Researcher: The binder, an antibody Fv, covers a surface of strands and adjoining loops on a (3R)-hydroxymyristoyl-(acyl carrier protein) dehydratase from Planctomycetota.

The target sequence is: MKKAFPSPPEILPHAYPFIMIDKIIKFEEKISIVCIKNVSLNDEYLGGHYQKNTNFPALPQVLVLEAMVQSSGLVLGNTKDKVAYLCLIKEATFEKSVVAGDQLVITSRITQSFTPFYVFEAVATVDSEIASKAVITLSLTIKGTT

The starting heavy and light chains are: VH: QVQLVQSGAEVKKPGSSVKVSCKASGGNINKYMISWVRQAPGQGLEWMGWIVLVFDLINYAQKFQGRVIITADESSNTAYMELNSLKSEDTAVYYCAKSDKEDDDDDDDYSLPPMDIWGQGTMVTVSS VL: DIVLTQTPLSLPVSLGDQASISCRSSQSLLDSNGNNYLHWYLQKPGQSPKLLIYKASNRFSGVPDRFSGSGSGTDFTLKISRVEAEDLGVYFCSQAIPNQPTTFGAGTKLELK

In silico complex, binder last:
Amino acid sequence: MKKAFPSPPEILPHAYPFIMIDKIIKFEEKISIVCIKNVSLNDEYLGGHYQKNTNFPALPQVLVLEAMVQSSGLVLGNTKDKVAYLCLIKEATFEKSVVAGDQLVITSRITQSFTPFYVFEAVATVDSEIASKAVITLSLTIKGTT
Amino acid sequence: QVQLVQSGAEVKKPGSSVKVSCKASGGNINKYMISWVRQAPGQGLEWMGWIVLVFDLINYAQKFQGRVIITADESSNTAYMELNSLKSEDTAVYYCAKSDKEDDDDDDDYSLPPMDIWGQGTMVTVSS
Amino acid sequence: DIVLTQTPLSLPVSLGDQASISCRSSQSLLDSNGNNYLHWYLQKPGQSPKLLIYKASNRFSGVPDRFSGSGSGTDFTLKISRVEAEDLGVYFCSQAIPNQPTTFGAGTKLELK
Repeated sequence: MKKAFPSPPEILPHAYPFIMIDKIIKFEEKISIVCIKNVSLNDEYLGGHYQKNTNFPALPQVLVLEAMVQSSGLVLGNTKDKVAYLCLIKEATFEKSVVAGDQLVITSRITQSFTPFYVFEAVATVDSEIASKAVITLSLTIKGTT
Repeated sequence: QVQLVQSGAEVKKPGSSVKVSCKASGGNINKYMISWVRQAPGQGLEWMGWIVLVFDLINYAQKFQGRVIITADESSNTAYMELNSLKSEDTAVYYCAKSDKEDDDDDDDYSLPPMDIWGQGTMVTVSS
Repeated sequence: DIVLTQTPLSLPVSLGDQASISCRSSQSLLDSNGNNYLHWYLQKPGQSPKLLIYKASNRFSGVPDRFSGSGSGTDFTLKISRVEAEDLGVYFCSQAIPNQPTTFGAGTKLELK
């Protein structure tokens, strides 16, 4: 039996108030994307999520997923006037920790669509080794403007 | 050309459950969004939920969350709505409706597709 | 939830009259590309609802041209230029914003005087 939409925290729209993606290195609109996130010790975003440890701090798994979700949303192209809402994540796995100093390479591609809904297969790698995989369903909708 | 044929009327006691079927003909259910909408006697339309079968994506109205189960079976080309813990206020006609999105010109149209074909309705009466 | 307020709730007419039905949304249904995410349905007596107008102003296939939809943002209107007997029934507006609960107006009953 499938559950309905994810719980409110999983489906709440996040107008990207913070952009995790540093750059796009491949892009085919409505098909696929490859994005880069360089994980830094000086990233204030990471400082709020890491504990006080003396090794390189690990990026929390929820933030790895968030980077994968943001990369998936970028596949849809012009997002200036639109908000991508997370509808569902399934088959999420975390094979290795992502730490400060790593370069996270995120590949995401559309596998199915029923507009306004899109299903993505997303893979995040570090040094060409899989760090995380997920199947992500997003919905595009309009921003509240008037 | 596409038709949605629903199961027949049912009379139920409070506390029981009902499962309404919605069989598609002339089309393939895995290409549709199937919505469930009810109408109490003399009242307006109330959305209960929908399913996009190809994604296993289901959305329930908050009012019915925990009481409603929406499913579909591609092999029988049939969608189902089950409503549990029936009360007298659940007496209504229950409709299924399909939407599809043939988007050859809709790169910038992200609305939910309209419900263009409706089933004939299933009367469910909950008598105390 | 997005609330749709229809006025009037009952609209008595004579055949041949012009009729006008209003739907007001609690929030804008307009996107930056000019699309309004509102649909109109007609439910004739004893029948299932049927789609009339999608995206505020587009007539669905087979809908007579005496029906027209207009409006934008929060205020929408359905007009019937000359009411025929087959037009009697209840008219519902519905909003189509993704990731919002689908909602309907309360309905406007078009009936003979």

What holds them together?

Modeller: The heavy chain gathers hydrophobic side chains around target Phe114 and Phe117, while the light chain reaches target Asp81, Tyr85 and Ile142. Numbering runs sequentially along each chain. All structures and outcomes here are computed predictions, not measurements.

Researcher: Tell me whether heavy D103G improves affinity.

Modeller: No, predicted affinity is steady. This CDR-H3 position makes no lasting target contact as aspartate or glycine, so removing the charge seems to cost little. The parent sequence stays.

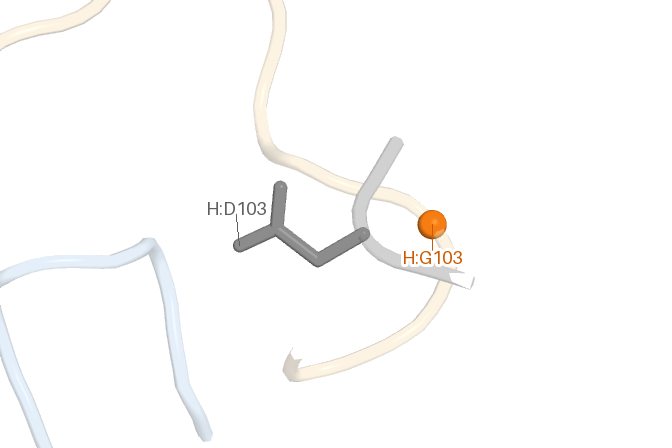
Heavy D103G, with the old binder laid onto the new pose and no target residue near enough to draw; close-ups show old side chains gray, new ones orange and target residues blue. Dashes in these pictures mark polar contacts in a single prediction; a bond that most other predictions lack is treated as absent in the text.

Researcher: Does light S32K improve binding?

Modeller: No, it makes predicted binding far worse, and is dropped. Ser32 in CDR-L1 lies against target Asp81 and hydrogen-bonds to it. Lysine offers a complementary charge, yet the mutant has no reliable pose. Perhaps the site suits a short polar group better than a long one.

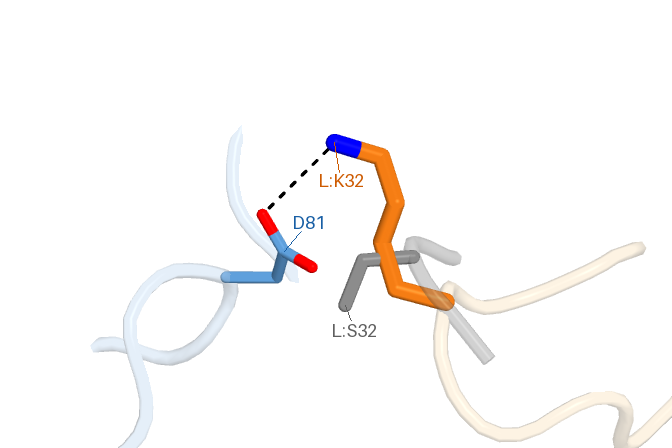
Light S32K beside target Asp81.

Researcher: After heavy F55W and L112G, does the binder hold the target more or less avidly?

Modeller: Far less avidly, the prediction suggests, so neither is kept. Phe55 in CDR-H2 rests on target Gln112, Ser113, Phe114, Phe117 and Val119, and Leu112 in CDR-H3 on target Pro116 and Phe117. The mutant cannot be placed with confidence. Tryptophan may crowd its site and glycine removes a packing side chain, but either could be responsible.

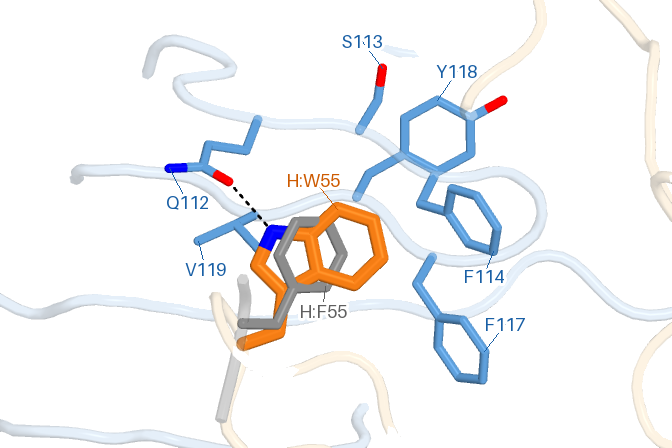
Heavy F55W with target Gln112, Ser113, Phe114, Phe117, Tyr118 and Val119.

Researcher: Can I order heavy N59Y without losing binding?

Modeller: Yes, binding is expected to hold steady. Neither side chain at this CDR-H2 position engages the target consistently. Light Gln27 gains a hydrogen bond to the backbone of target Thr146, without evident benefit, and the parent sequence stands.

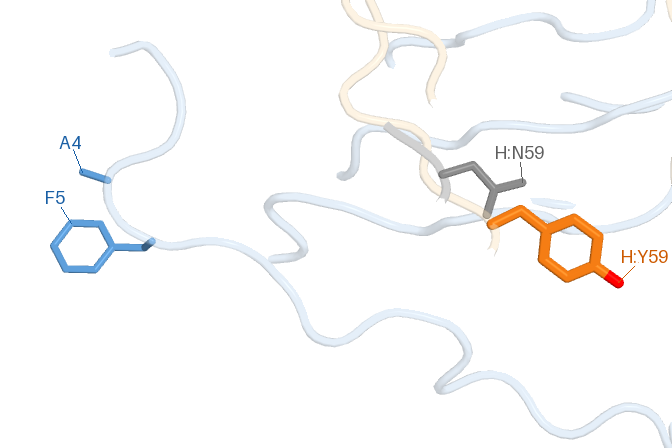
Heavy N59Y near target Ala4 and Phe5.

Researcher: Does the mutant with heavy D56Y and light D31G bind less or more avidly than the parent sequence?

Modeller: Much less avidly, as modelled, and it is set aside. Heavy Asp56 in CDR-H2 only grazes target Lys90, as light Asp31 in CDR-L1 does target Ile142. The mutant has no dependable pose. Losing negative charge near target lysines might matter, though such faint contacts leave the cause uncertain.

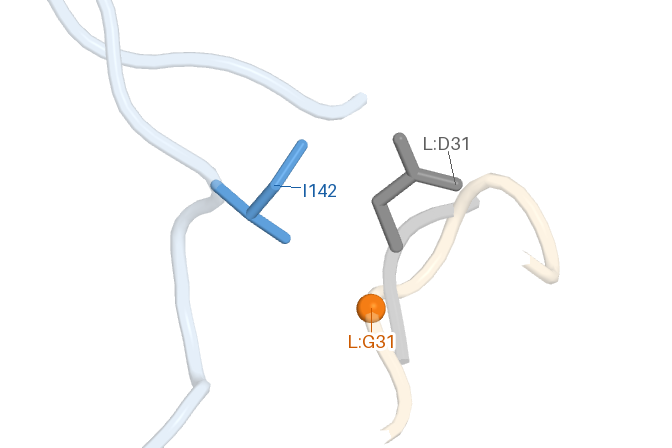
Light D31G beside target Ile142.

Researcher: True or false: heavy D103G with S111E would outperform the parent sequence.

Modeller: False, it is predicted to underperform by a wide margin, and is discarded. In CDR-H3, Asp103 has no lasting contact and Ser111 brushes target Thr115 and Pro116. No trustworthy pose emerges. Since D103G alone is neutral, suspicion falls on the glutamate, whose length and charge may fit poorly beside that target loop.

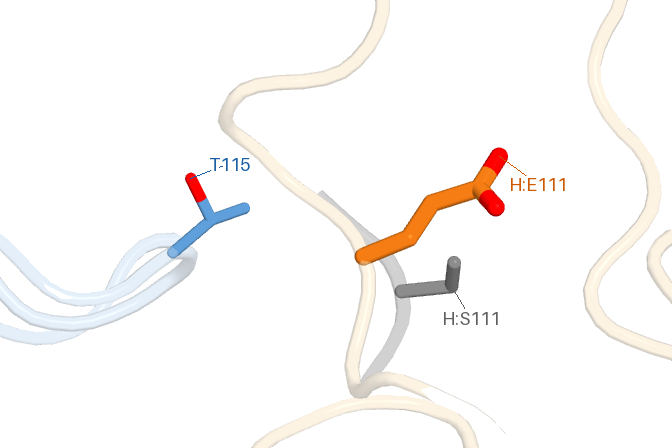
Heavy S111E beside target Thr115.

Researcher: Tell me whether heavy V52N with I58N improves affinity.

Modeller: No, predicted affinity drops, so the parent sequence remains. In CDR-H2, Val52 lightly touches target Phe114, and Ile58 target Lys2. The mutant's placement is uncertain. Polar asparagines could disturb the loop or suit the aromatic surface poorly, but their effects cannot be separated.

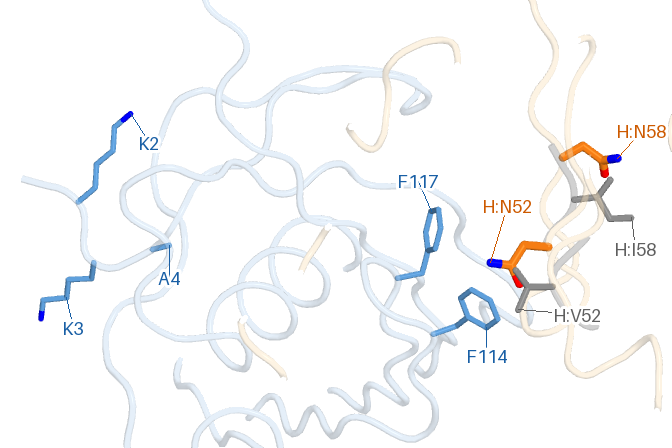
Heavy I58N and V52N with target Lys2, Lys3, Ala4, Phe114 and Phe117.

Researcher: Does heavy K101D with light Q100L improve binding?

Modeller: Yes, predicted binding improves, and this mutant becomes the parent sequence. Heavy Lys101 in CDR-H3 only skims target Phe114 and Thr115, whereas aspartate packs against Phe114 and hydrogen-bonds to the Thr115 backbone. Heavy Val52 also gains contact with target Phe117. Light position 100, in CDR-L3, has no steady contact before or after. A short hydrogen-bond acceptor plausibly suits the target loop, though neither substitution is isolated.

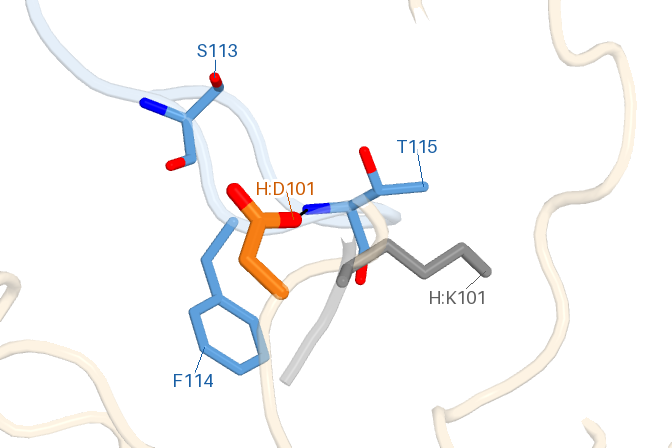
Heavy K101D with target Ser113, Phe114 and Thr115.

Researcher: After heavy D100L and D109L, is binding more or less avid?

Modeller: Far less avid, it seems from the prediction, and neither carries forward. These CDR-H3 aspartates make only glancing contact, Asp100 with target Phe114 and Asp109 with target Thr115. With leucines there is no convincing pose. The aspartates may support the loop's shape or charge, but the contacts alone do not explain the loss.

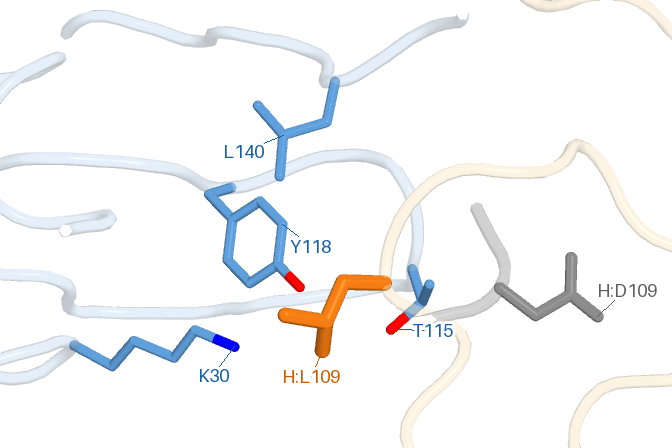
Heavy D109L, laid onto the earlier design's pose, with target Lys30, Thr115, Tyr118 and Leu140.

Researcher: Can I order heavy V52I without losing binding?

Modeller: Yes, modelled binding holds steady. Valine and isoleucine at this CDR-H2 position both rest against target Phe114 and Phe117, so the extra carbon appears to fit without adding much. The parent sequence keeps valine.

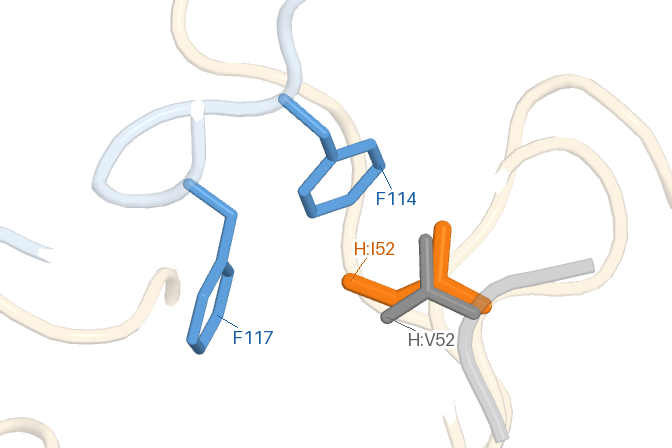
Heavy V52I against target Phe114 and Phe117.

Researcher: Does the mutant with heavy Y110D and L112A bind less or more avidly than the parent sequence?

Modeller: Less avidly, by prediction, so it is not adopted. Tyr110 in CDR-H3 hydrogen-bonds to target Lys30 and packs against target Lys82, Pro116, Tyr118 and Leu140. Aspartate keeps the Leu140 contact, forms a salt bridge with Lys82 and hydrogen-bonds to Tyr118, but loses Lys30 and Pro116. Heavy Leu112 covers target Pro116 and Phe117, while alanine scarcely reaches Pro116. Light Asn99 trades target Thr141 for a hydrogen bond to Ser139, and light Pro98 gains a backbone bond to Thr141. The new polar contacts apparently cannot repay the lost packing.

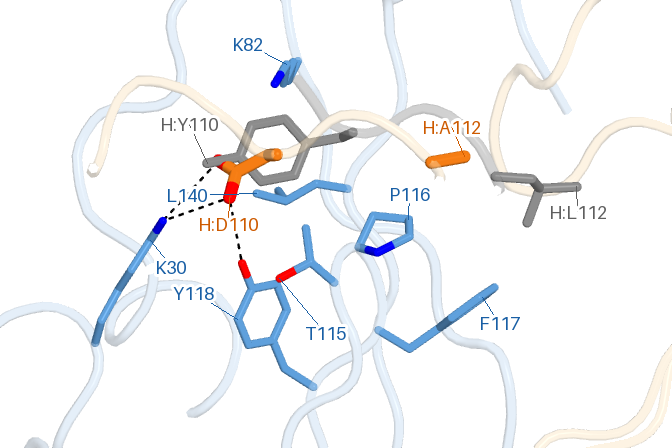
Heavy Y110D and L112A with target Lys30, Lys82, Thr115, Pro116, Phe117, Tyr118 and Leu140.

Researcher: True or false: heavy V52I with D103G would outperform the parent sequence.

Modeller: True, it is predicted to outperform it, and becomes the new parent sequence. Ile52 keeps valine's contacts with target Phe114 and Phe117. Gly103 makes a backbone hydrogen bond to target Thr115 where aspartate had no steady contact, and heavy Asp104 settles against target Tyr118. Glycine's flexibility may let CDR-H3 sit closer. Each substitution alone is neutral, D103G on the starting sequence, so the gain may need the pair or the substitutions already adopted.

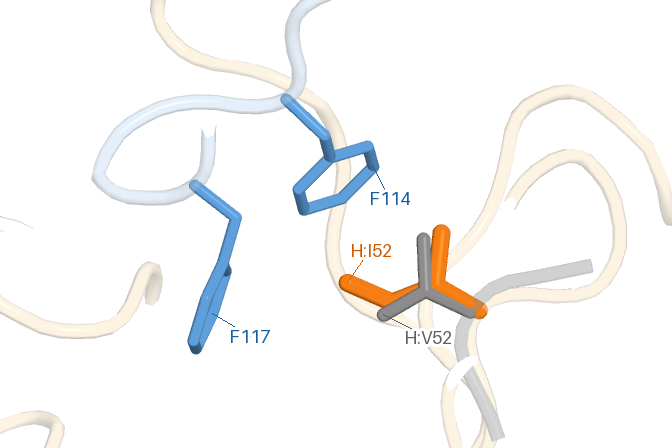
Heavy V52I beside target Phe114 and Phe117.

Researcher: Tell me whether heavy F55V improves affinity.

Modeller: Yes, predicted affinity improves, and the parent sequence takes this substitution. Valine retains phenylalanine's contacts with target Gln112, Ser113, Phe114 and Val119, but gives up Phe117, as does heavy Met33. Meanwhile heavy Val54 gains target Phe114, heavy Leu57 reaches target Cys87, and light Asn33 hydrogen-bonds to target Lys82. A smaller hydrophobic side chain may let CDR-H2 nestle against the strands.

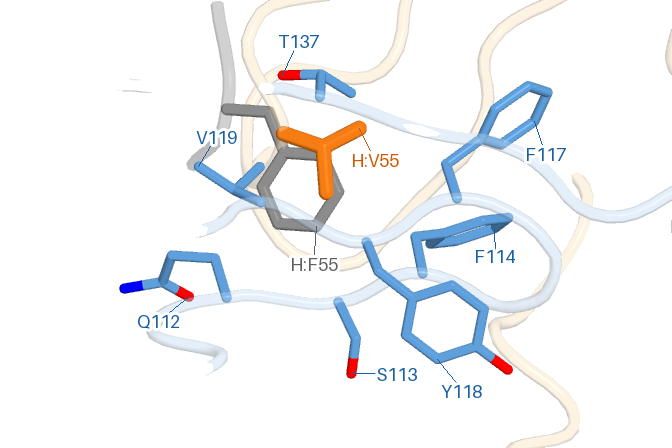
Heavy F55V with target Gln112, Ser113, Phe114, Phe117, Tyr118, Val119 and Thr137.

Researcher: Does heavy S99Y improve binding?

Modeller: No, it makes predicted binding worse, and serine stays. Both residues at this CDR-H3 position only brush target Phe114. In the mutant, however, heavy Asp104 loses its salt bridge to target Lys30 and its hydrogen bonds to target Thr115 and Tyr118. The bulky ring probably shifts the loop.

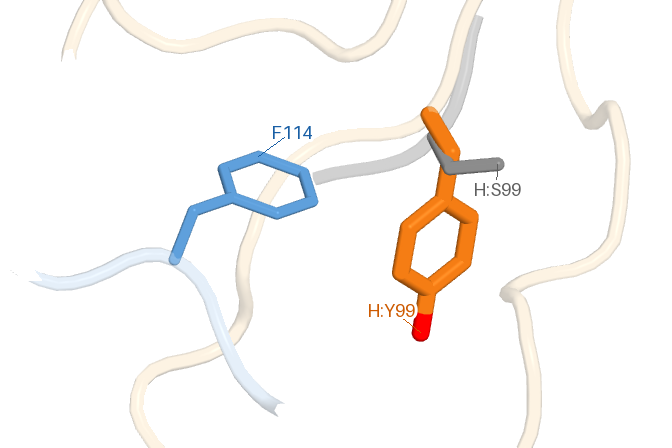
Heavy S99Y near target Phe114.

Researcher: Which design comes out best overall?

Modeller: The one carrying heavy V52I, F55V, K101D and D103G with light Q100L. It is predicted to bind far better than the start, with a confidently modelled interface.

Its sequence is: VH: QVQLVQSGAEVKKPGSSVKVSCKASGGNINKYMISWVRQAPGQGLEWMGWIILVVDLINYAQKFQGRVIITADESSNTAYMELNSLKSEDTAVYYCAKSDDEGDDDDDDYSLPPMDIWGQGTMVTVSS VL: DIVLTQTPLSLPVSLGDQASISCRSSQSLLDSNGNNYLHWYLQKPGQSPKLLIYKASNRFSGVPDRFSGSGSGTDFTLKISRVEAEDLGVYFCSQAIPNLPTTFGAGTKLELK

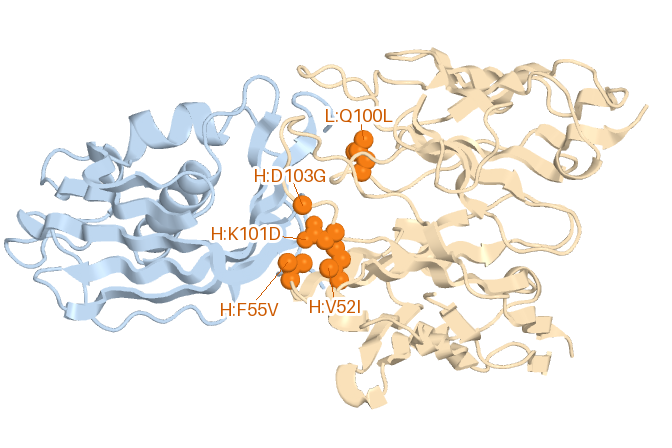
The whole final complex, with the target pale blue, the binder pale orange and side chains that differ from the start as orange spheres.

Researcher: What does this target want from a binder?

Modeller: The predictions favor hydrophobic cover around target Phe114 and Phe117, supplied by heavy Met33, Trp50, Ile52, Val54, Val55, Leu57, Leu112 and Pro113, with compact valine preferred to phenylalanine at heavy 55. Target Thr115 suits hydrogen-bond partners, here heavy Asp101 and Asp104, with glycine at heavy 103 between them. Aspartates meet the surrounding lysines: heavy Asp104 pairs with target Lys30, heavy Asp56 with Lys90, and light Asp31 with Lys82. Aromatic heavy Tyr110 spans target Lys82, Pro116 and Leu140. In the light chain, small polar Ser32 suits target Asp81, Tyr37 covers Ile142, and Pro98 and Asn99 hold Thr141.

The predictions disfavor lysine at light 32, tyrosine at heavy 99 and probably glutamate at heavy 111. The paired substitutions, with less certainty about any single position, warn against shrinking heavy Tyr110 and Leu112, making heavy 52 and 58 polar, or stripping aspartates that only graze the target.